Biochemist: A loop arginine, with a nanobody's CDR3 gathered around it, marks this site on pyroglutamyl-peptidase I from Bacillales.

The target is: MEKLLLTGFEPFLSNPINPTMEVVQALNGKSIGQYEIIGHVLSVDFAKAPEQFLALVEEVKPTIIVSLGLAAGITKISPERVALNVKDGEKDNAGNAFEDAPIKEDGDVAYLSTLPIRKIVNRLNSAGYPTAISNSAGTYLCNNIMYEGLYYAAKNEAIRAAGFIHIPASFELAIEHGRIPGWSMRDLTAAIELALDVCVGKNAG

The starting nanobody is: DVQLQASGGGSVQAGGSLRLSCVASQNISGIHIVGWYRQVPGSQRERVALIQDETIAYAGSVEGRFTISRDNAKNSIYLQMNNLKPEDSAVYYCRAQDSDVYWGQGTQVTVSS

Modelled complex:
């Protein structure tokens, strides 16, 4: 059974919940075709999260990496096209903040997703899940993890595809926040499961 | 399955040029990601150039010297390699990617000092 590594994040400061945790937990251990989904939740910590992520990649030895992050306020599932070699953002959960710092001193300026992002968008929209490609994952931990995965994959052919998908807030988070749109956790989970199905290839499974 | 046939490799002096071609067995216009990778003995294949839809990215080591292109009418992917250096010596593989990944058989590029 080939392995798909699916990651999400713990809650961040003012958000008491993170729907990516729930999606990852719901899909962990499920099979899609010849793939087993191996789900893990990463710390919101600029020092720890990359180490956790790389350790998981080394241990799991996945063929596909899909990382999830919350983008509170967006209305659509958003597969990310590009990761930038930049750390620049607010304090993480450990109080670390960076401004215009590189993720990898020796890394390329950017890496493009190798997930089938156009097919993901088309398939999800056809199933009734609003989805659009995003051309900026920001410069916080989501972008950092996307960059780390693509950096590793560019030098490790065993990883067929890697990339990042931002998701909207859940209803539960929207209620707590009070000023952002939300999706049901059922729809978020179903949409991501369908995106993973596109990544693994239906004819292969 | 898509089958890819790579060609255009050879021996060239440093500073020279080569053009690699990769012809697909069937229409690849619906394949969103195509690229070129290279491998030196004892290493894994490394990405050299990638086209994702209309967006192009290059490895830093080849930026400004190599140009990837595709011609959907000819079911072909190309890599124009200029100002070649000895460290560019490798077997070059074309790759087409959707949910599945298809590799060409490789074509050897040798650059002498």
């Amino acid at each position: 059974m080939e392995k798909l590594l699916l990651t999400g994040f713990e809650p961040f400061l003012s958000n008491p919940i993170n729907p990516t945790m729930e999606v990852v937990q719901a899909l962990n251990g499920k099979s899609i075709g010849q793939y087993e989904i191996i789900g893990h939740v990463l710390s919101v910590d600029f020092a720890k999260a990359p180490e956790q992520f790389l350790a998981l990649v080394e241990e799991v030895k996945p063929t596909i990496i899909v990382s999830l992050g919350l983008a509170a306020g967006i209305t659509k599932i958003s597969p990310e096209r590009v990761a930038l070699n930049v750390k620049d953002g607010e304090k993480d959960n450990a109080g670390n903040a960076f401004e215009d710092a590189p993720i990898k001193e020796d890394g390329d300026v950017a890496y493009l997703s190798t997930l089938p992002i156009r097919k993901i968008v088309n398939r999800l929209n056809s199933a009734g899940y609003p989805t659009a490609i995003s051309n900026s994952a920001g410069t916080y931990l989501c972008n950092n993890i996307m960059y780390e995965g693509l950096y590793y994959a560019a030098k490790n052919e065993a990883i067929r595809a890697a990339g990042f998908i931002h998701i909207p807030a859940s209803f539960e988070l929207a209620i707590e926040h009070g000023r952002i749109p939300g999706w049901s956790m059922r729809d978020l989970t179903a949409a991501i499961e369908l995106a993973l199905d596109v990544c693994v290839g239906k004819n292969a499974g | 399955d898509v089958q890819l046939q790579a060609s255009g490799g050879g021996s060239v002096q440093a500073g020279g040029s080569l053009r690699l071609s990769c012809v697909a067995s069937q229409n690849i216009s619906g394949i969103h990601i195509v690229g070129w990778y290279r491998q030196v003995p004892g290493s894994q294949r490394e990405r050299v150039a990638l086209i994702q839809d209309e967006t192009i990215a290059y490895a830093g080591s080849v930026e400004g010297r190599f140009t990837i292109s595709r011609d959907n009418a000819k079911n072909s992917i190309y890599l124009q390699m200029n100002n070649l250096k000895p460290e560019d010596s490798a077997v070059y593989y074309c790759r087409a990617q959707d949910s599945d990944v298809y590799w060409g058989q490789g074509t050897q590029v040798t650059v002498s000092s």

Structural biologist: Every structure and binding effect here is computed, not measured. Numbering is sequential along each chain, with no antibody scheme. Of the residues we name, Arg81 and those from Asp108 upward are the target's; the rest are the binder's.

Biochemist: His32 rests against Arg118 and Ile33 against Thr114, Asp98 pairs with Lys119, and Ser99 hydrogen-bonds to Arg160 and Val198. Are H32Q, I33Y, D98E and S99M predicted to leave the target bound more firmly?

Structural biologist: No, far less firmly, by prediction. No reliable pose emerges, and no single swap can be blamed.

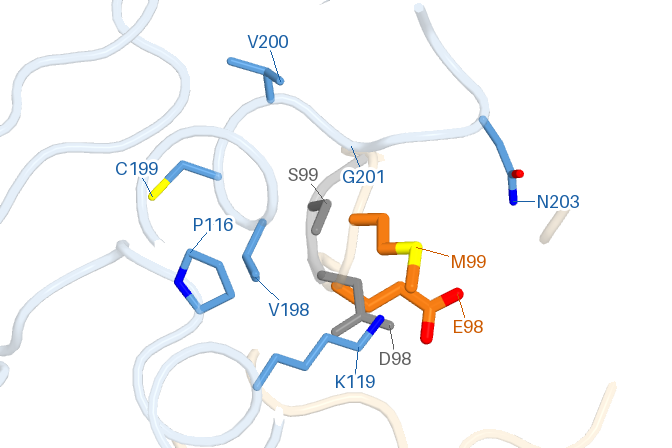
S99M and D98E overlaid on the earlier pose near Lys119 and Val198, with old side chains gray, new ones orange and target residues blue. The close-ups each come from a single predicted structure, whose polar contacts are dashed; the discussion ignores those that don't recur across predictions.

Biochemist: Thr55 touches Leu112, and Gln97 hydrogen-bonds to the Thr114 and Arg160 backbones. Going by predicted binding, is T55Y with Q97N worth synthesizing?

Structural biologist: Likely yes: predicted binding improves, making this the running best. Asn97 keeps the Thr114 bond, while Tyr55 reaches both Leu112 and Arg81. Its broad ring may help, though neither swap is tested alone.

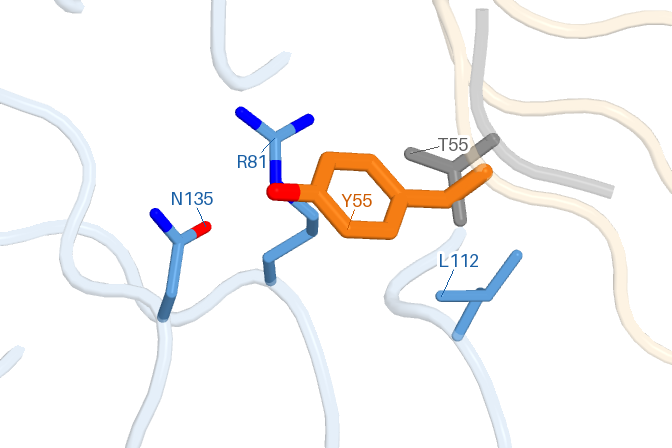
T55Y beside Arg81 and Leu112.

Biochemist: Gln52 hydrogen-bonds to Arg81 and the Ser113 backbone, and His32 still meets Arg118. Is weaker binding expected from H32Y with Q52N?

Structural biologist: Yes, far weaker binding is predicted. The binder's placement is too uncertain to show why.

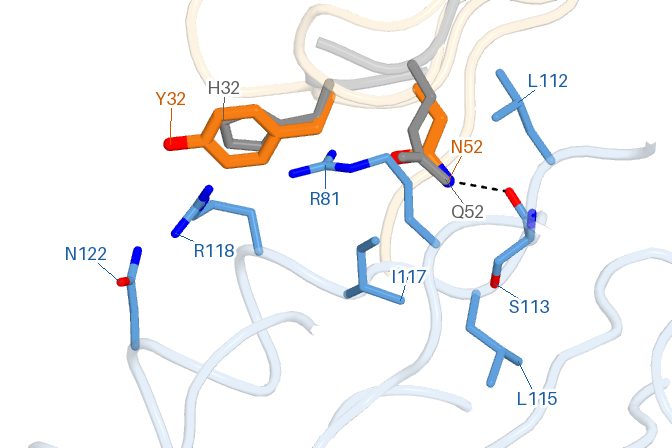
Q52N and H32Y near Arg81, Ser113 and Arg118.

Biochemist: Starting from those same contacts, could H32E with Q52N weaken the modelled interaction?

Structural biologist: Unlikely; it is predicted to strengthen it, and both carry forward. Glu32 lies against Ile117 and Arg118, bonding to the latter's backbone. Asn52 keeps glutamine's bonds and nestles against Arg81 and Leu112. Only position 32 differs from the previous step, so glutamate beats tyrosine here, perhaps because the surroundings are positively charged.

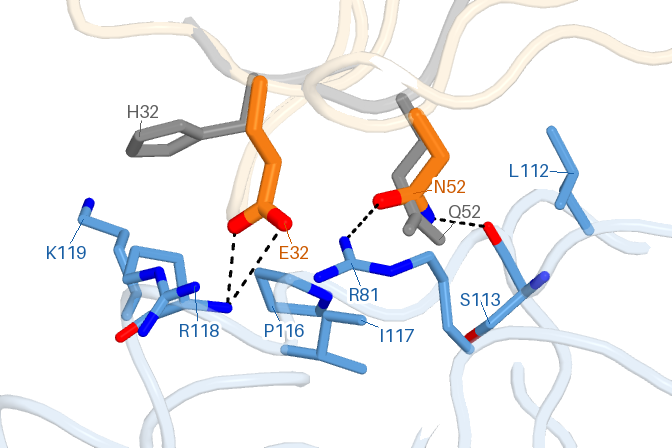
Q52N and H32E near Arg81, Ile117 and Arg118.

Biochemist: I'm curious whether E32Y with I33L, changing the residues against Arg118 and Thr114, gives a firmer predicted hold.

Structural biologist: No, the computed hold is far weaker. Tyr32 bonds to the Thr114 backbone and covers Leu115 and Pro116, while Leu33 retains Thr114. Losses elsewhere, including Asn52's bond to Arg81, may be responsible.

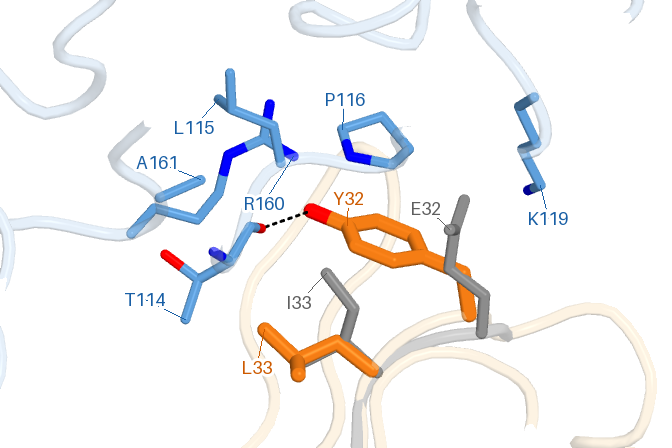
E32Y and I33L near Thr114 and Pro116, with the old binder overlaid on the new pose.

Biochemist: Ala57 touches Leu112, and Glu32 remains against Arg118. Is E32Y with A57G worth making?

Structural biologist: No, it is predicted to bind far worse. Tyr32 leans on Arg118, and Gly57 hardly reaches Leu112. Asn52 again loses Arg81, and Gln44 loses its bond to Glu157, both plausible costs.

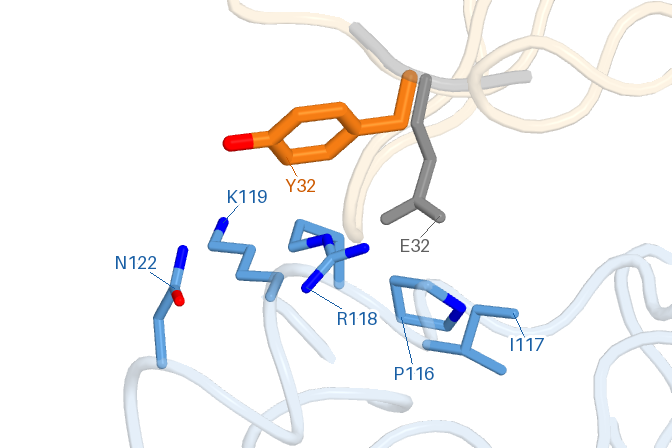
E32Y near Ile117 and Arg118.

Biochemist: E32D, N52S, R95L and S99M alter Glu32's contact with Arg118, Asn52's with Arg81, and the bonds from Arg95 and Ser99 to Arg160. Is poorer binding to be expected?

Structural biologist: Yes, much poorer in the prediction, with no dependable pose. Disturbing so many polar contacts together may be too much.

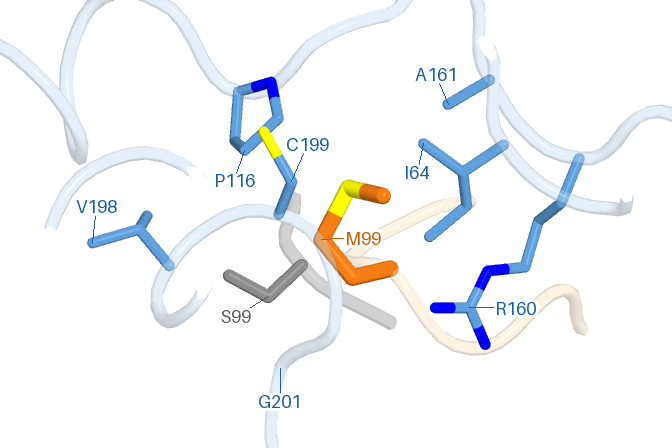
S99M near Arg160 and Val198.

Biochemist: Glu32 meets Arg118, Glu54 has no steady partner, Tyr55 touches Arg81, and Ala57 touches Leu112. Could E32Y, E54G, Y55D and A57G weaken predicted binding?

Structural biologist: Unlikely; modelled binding strengthens, and this becomes the running best. The pose shifts: Asp55 forms a salt bridge with Arg81, Tyr32 settles along Thr114 to Pro116, and Asn52 gains a bond to the Leu115 backbone. Neither glycine makes much contact. Since E32Y with A57G fares badly alone, the rescue comes from E54G, Y55D or both, plausibly through the new charge pair.

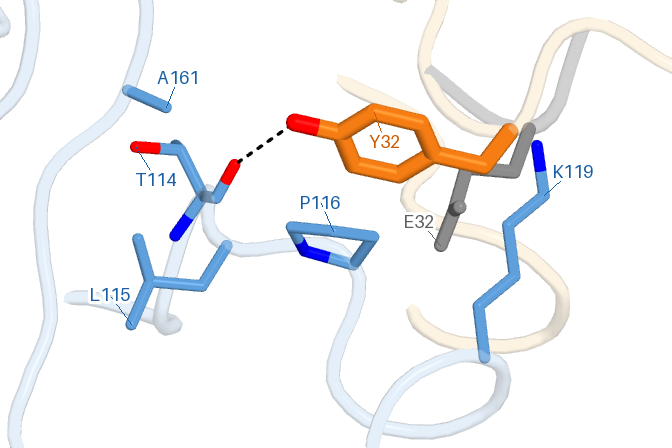
E32Y near Thr114, Leu115 and Pro116, with the old binder overlaid on the new pose.

Biochemist: Asn52 now bonds to the Ser113 and Leu115 backbones, and Asp55 pairs with Arg81. Do N52A and D55L give a firmer computed grip?

Structural biologist: No, the predicted grip is much looser. Ala52 loses those bonds, and Leu55 touches Arg81 and Leu112 without a salt bridge. Nonpolar contact seems a poor substitute.

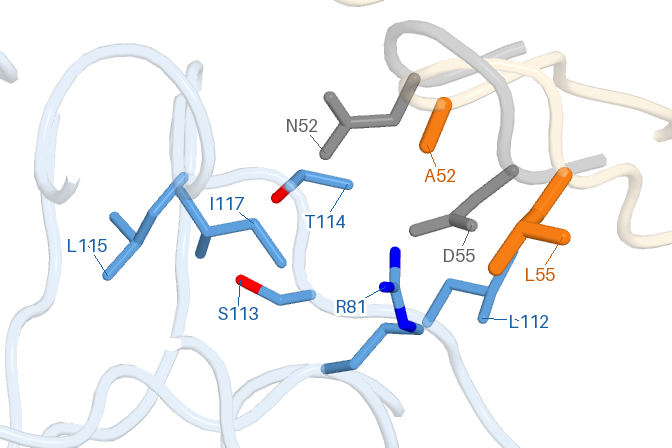
D55L and N52A near Arg81, Ser113 and Leu115.

Biochemist: Tyr32 covers Pro116, Asn52 holds Ser113 and Leu115, and Asn97 and Ser99 bond to Arg160. Would Y32D, N52Q, N97Q and S99P merit synthesis?

Structural biologist: No, computed binding is far worse. Asp32 pairs with Lys119, Gln52 keeps the backbone bonds, Gln97 turns to Thr114, and Pro99 touches Pro116 and Gly201. CDR3 loses hydrogen bonds to Arg160, which may outweigh the gains.

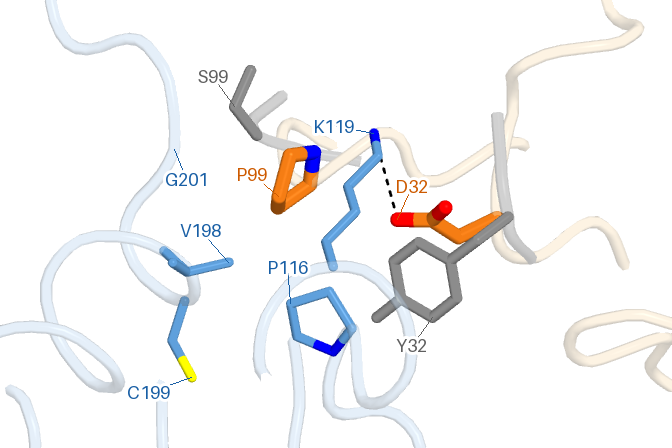
S99P and Y32D near Pro116 and Lys119, with the old binder overlaid on the new pose.

Biochemist: Asp55 pairs with Arg81, and Asp98 with Lys119. Would one expect D55N with D98G to bind less well?

Structural biologist: Yes, far weaker binding is expected, and no trustworthy pose appears. Removing acids that face basic residues is a likely cause.

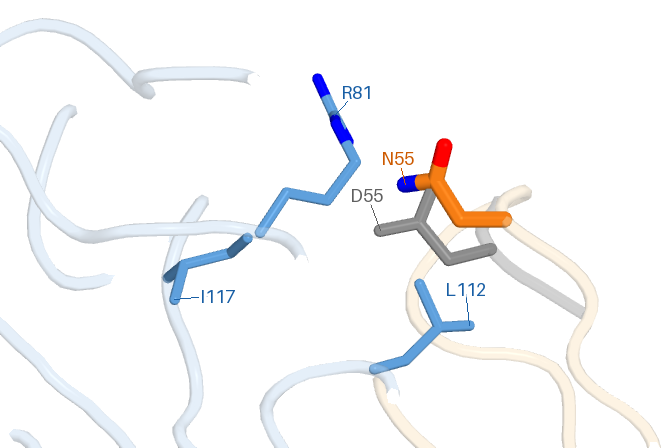
D55N beside Arg81 and Leu112.

Biochemist: Ile33 touches Thr114, while Ala59 only grazes Asp108. Could I33L with A59R weaken the computed interaction?

Structural biologist: Unlikely; the prediction improves, and both swaps stay. Leu33 keeps Thr114 and Arg95 gains a bond to the Ile159 backbone, yet Arg59 sits near the similarly charged Lys155 and Asp98 loses its salt bridge. The contacts don't readily explain the gain.

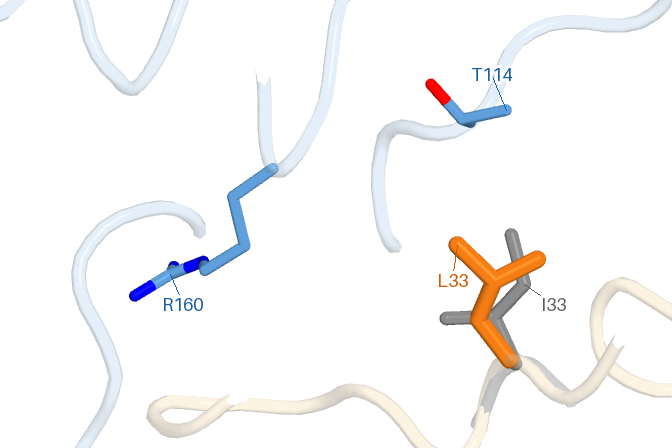
I33L near Thr114 and Arg160.

Biochemist: Asp55 holds Arg81, Arg95 holds Ile159, Val101 touches Arg160, and Asp100 skims it. I wonder whether a variant with D55V, R95N, D100E and V101Y is predicted to bind more firmly.

Structural biologist: No, far less firmly, as modelled. Tyr101 adds a bond to the Glu157 backbone and Glu100 stays marginal, but Val55 cannot form the salt bridge and Asn95 has no steady partner. Those losses probably dominate.

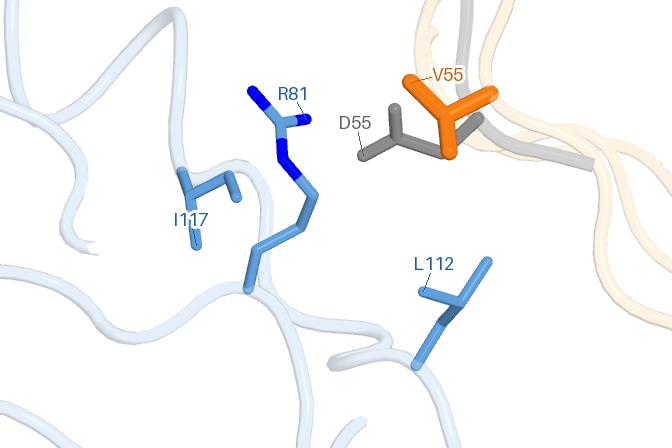
D55V beside Arg81 and Leu112.

Biochemist: Tyr32 and Leu33 meet Thr114, Arg59 is near Lys155, and Ser99 contacts Arg160 and Gly201. Are Y32W, L33S, R59S and S99D worth making together?

Structural biologist: No, predicted binding falls sharply. Asp99 adds bonds to Lys202 and Asn203, and Ser59 only brushes Asp108. Trp32 and Ser33 both let go of Thr114, which may be the cost.

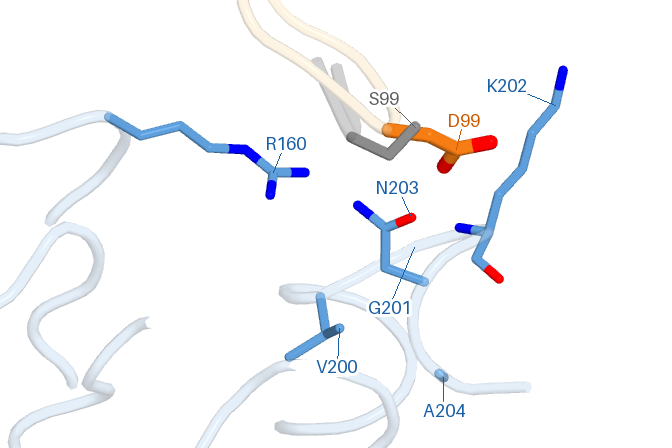
S99D near Arg160, Lys202 and Asn203.

Biochemist: Gly30 scarcely reaches Lys119, and Ile56 just grazes Leu112. Would weaker binding be expected from G30S with I56F?

Structural biologist: Yes, far weaker by prediction, with no convincing pose. Such slight original contacts don't explain it.

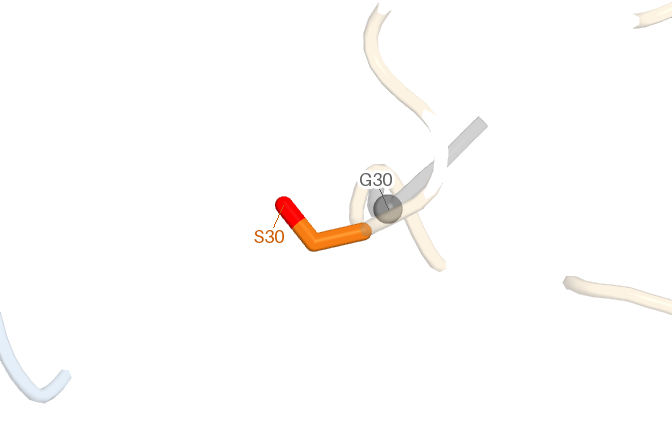
G30S overlaid on the earlier pose, with no target residue close enough to draw.

Biochemist: Tyr32 bonds to Thr114, Asp55 to Arg81 and Arg95 to Ile159, while Val101 touches Arg160. Could Y32F, D55R, R95K and V101R weaken modelled binding?

Structural biologist: Yes, a large loss is predicted. The pose is unresolved, but new arginines facing Arg81 and Arg160 would plausibly be repelled.

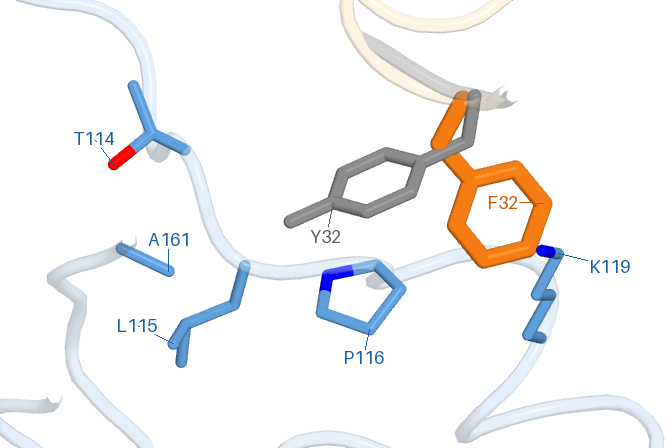
Y32F overlaid on the earlier pose near Thr114 and Pro116.

Biochemist: Gly57 hardly meets Leu112, and Arg59 remains near Lys155. Is G57I with R59Y predicted to hold the target more firmly?

Structural biologist: No, the computed hold is much weaker. Ile57 contacts Leu112, and Tyr59 lies against Tyr111 and Ala154. However, Arg47 trades its backbone bond with Ala154 for other bonds, and Arg95 loses Ile159, suggesting that the added bulk displaces useful contacts.

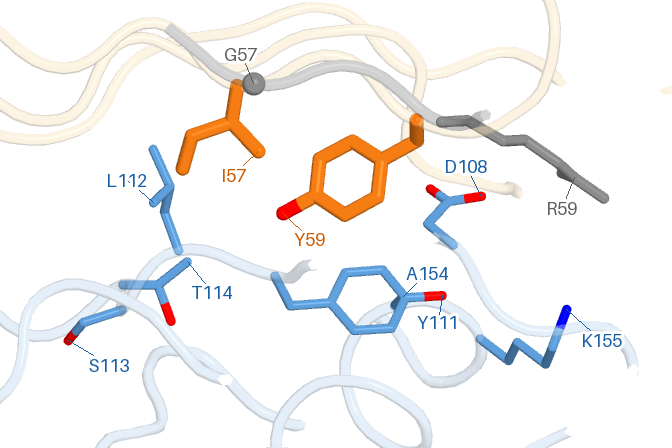
R59Y and G57I near Tyr111, Leu112 and Ala154.

Biochemist: Which design is best overall?

Structural biologist: The one carrying H32Y, I33L, Q52N, E54G, T55D, A57G, A59R and Q97N. It is predicted to bind far better than the start, with a confidently modelled interface.

Its sequence is: DVQLQASGGGSVQAGGSLRLSCVASQNISGIYLVGWYRQVPGSQRERVALINDGDIGYRGSVEGRFTISRDNAKNSIYLQMNNLKPEDSAVYYCRANDSDVYWGQGTQVTVSS

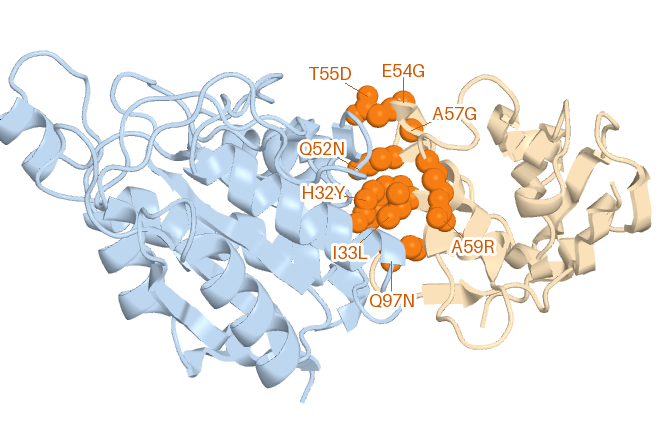
The final complex, with the target pale blue, the binder pale orange and changed side chains as orange spheres.

Biochemist: What does this target want from a binder?

Structural biologist: The predictions favor an acid at 55 facing Arg81, an amide at 52 bonding to the Ser113 and Leu115 backbones, and an aliphatic residue at 33 against Thr114. Tyrosine at 32 offers a ring and a hydrogen bond, but succeeds only alongside Gly54 and Asp55. In CDR3, they favor keeping Arg95 on Ile159 and the polar run from Asn97 to Ser99 around Arg160. The framework takes part too, with Arg45 pairing with Glu157 and Arg47 bonding to Ala154.

They disfavor removing or reversing the charge at 55, adding bulk at 57 together with an aromatic at 59, and trading backbone hydrogen bonds for extra packing. Because the swaps come in groups, each positional preference remains an inference.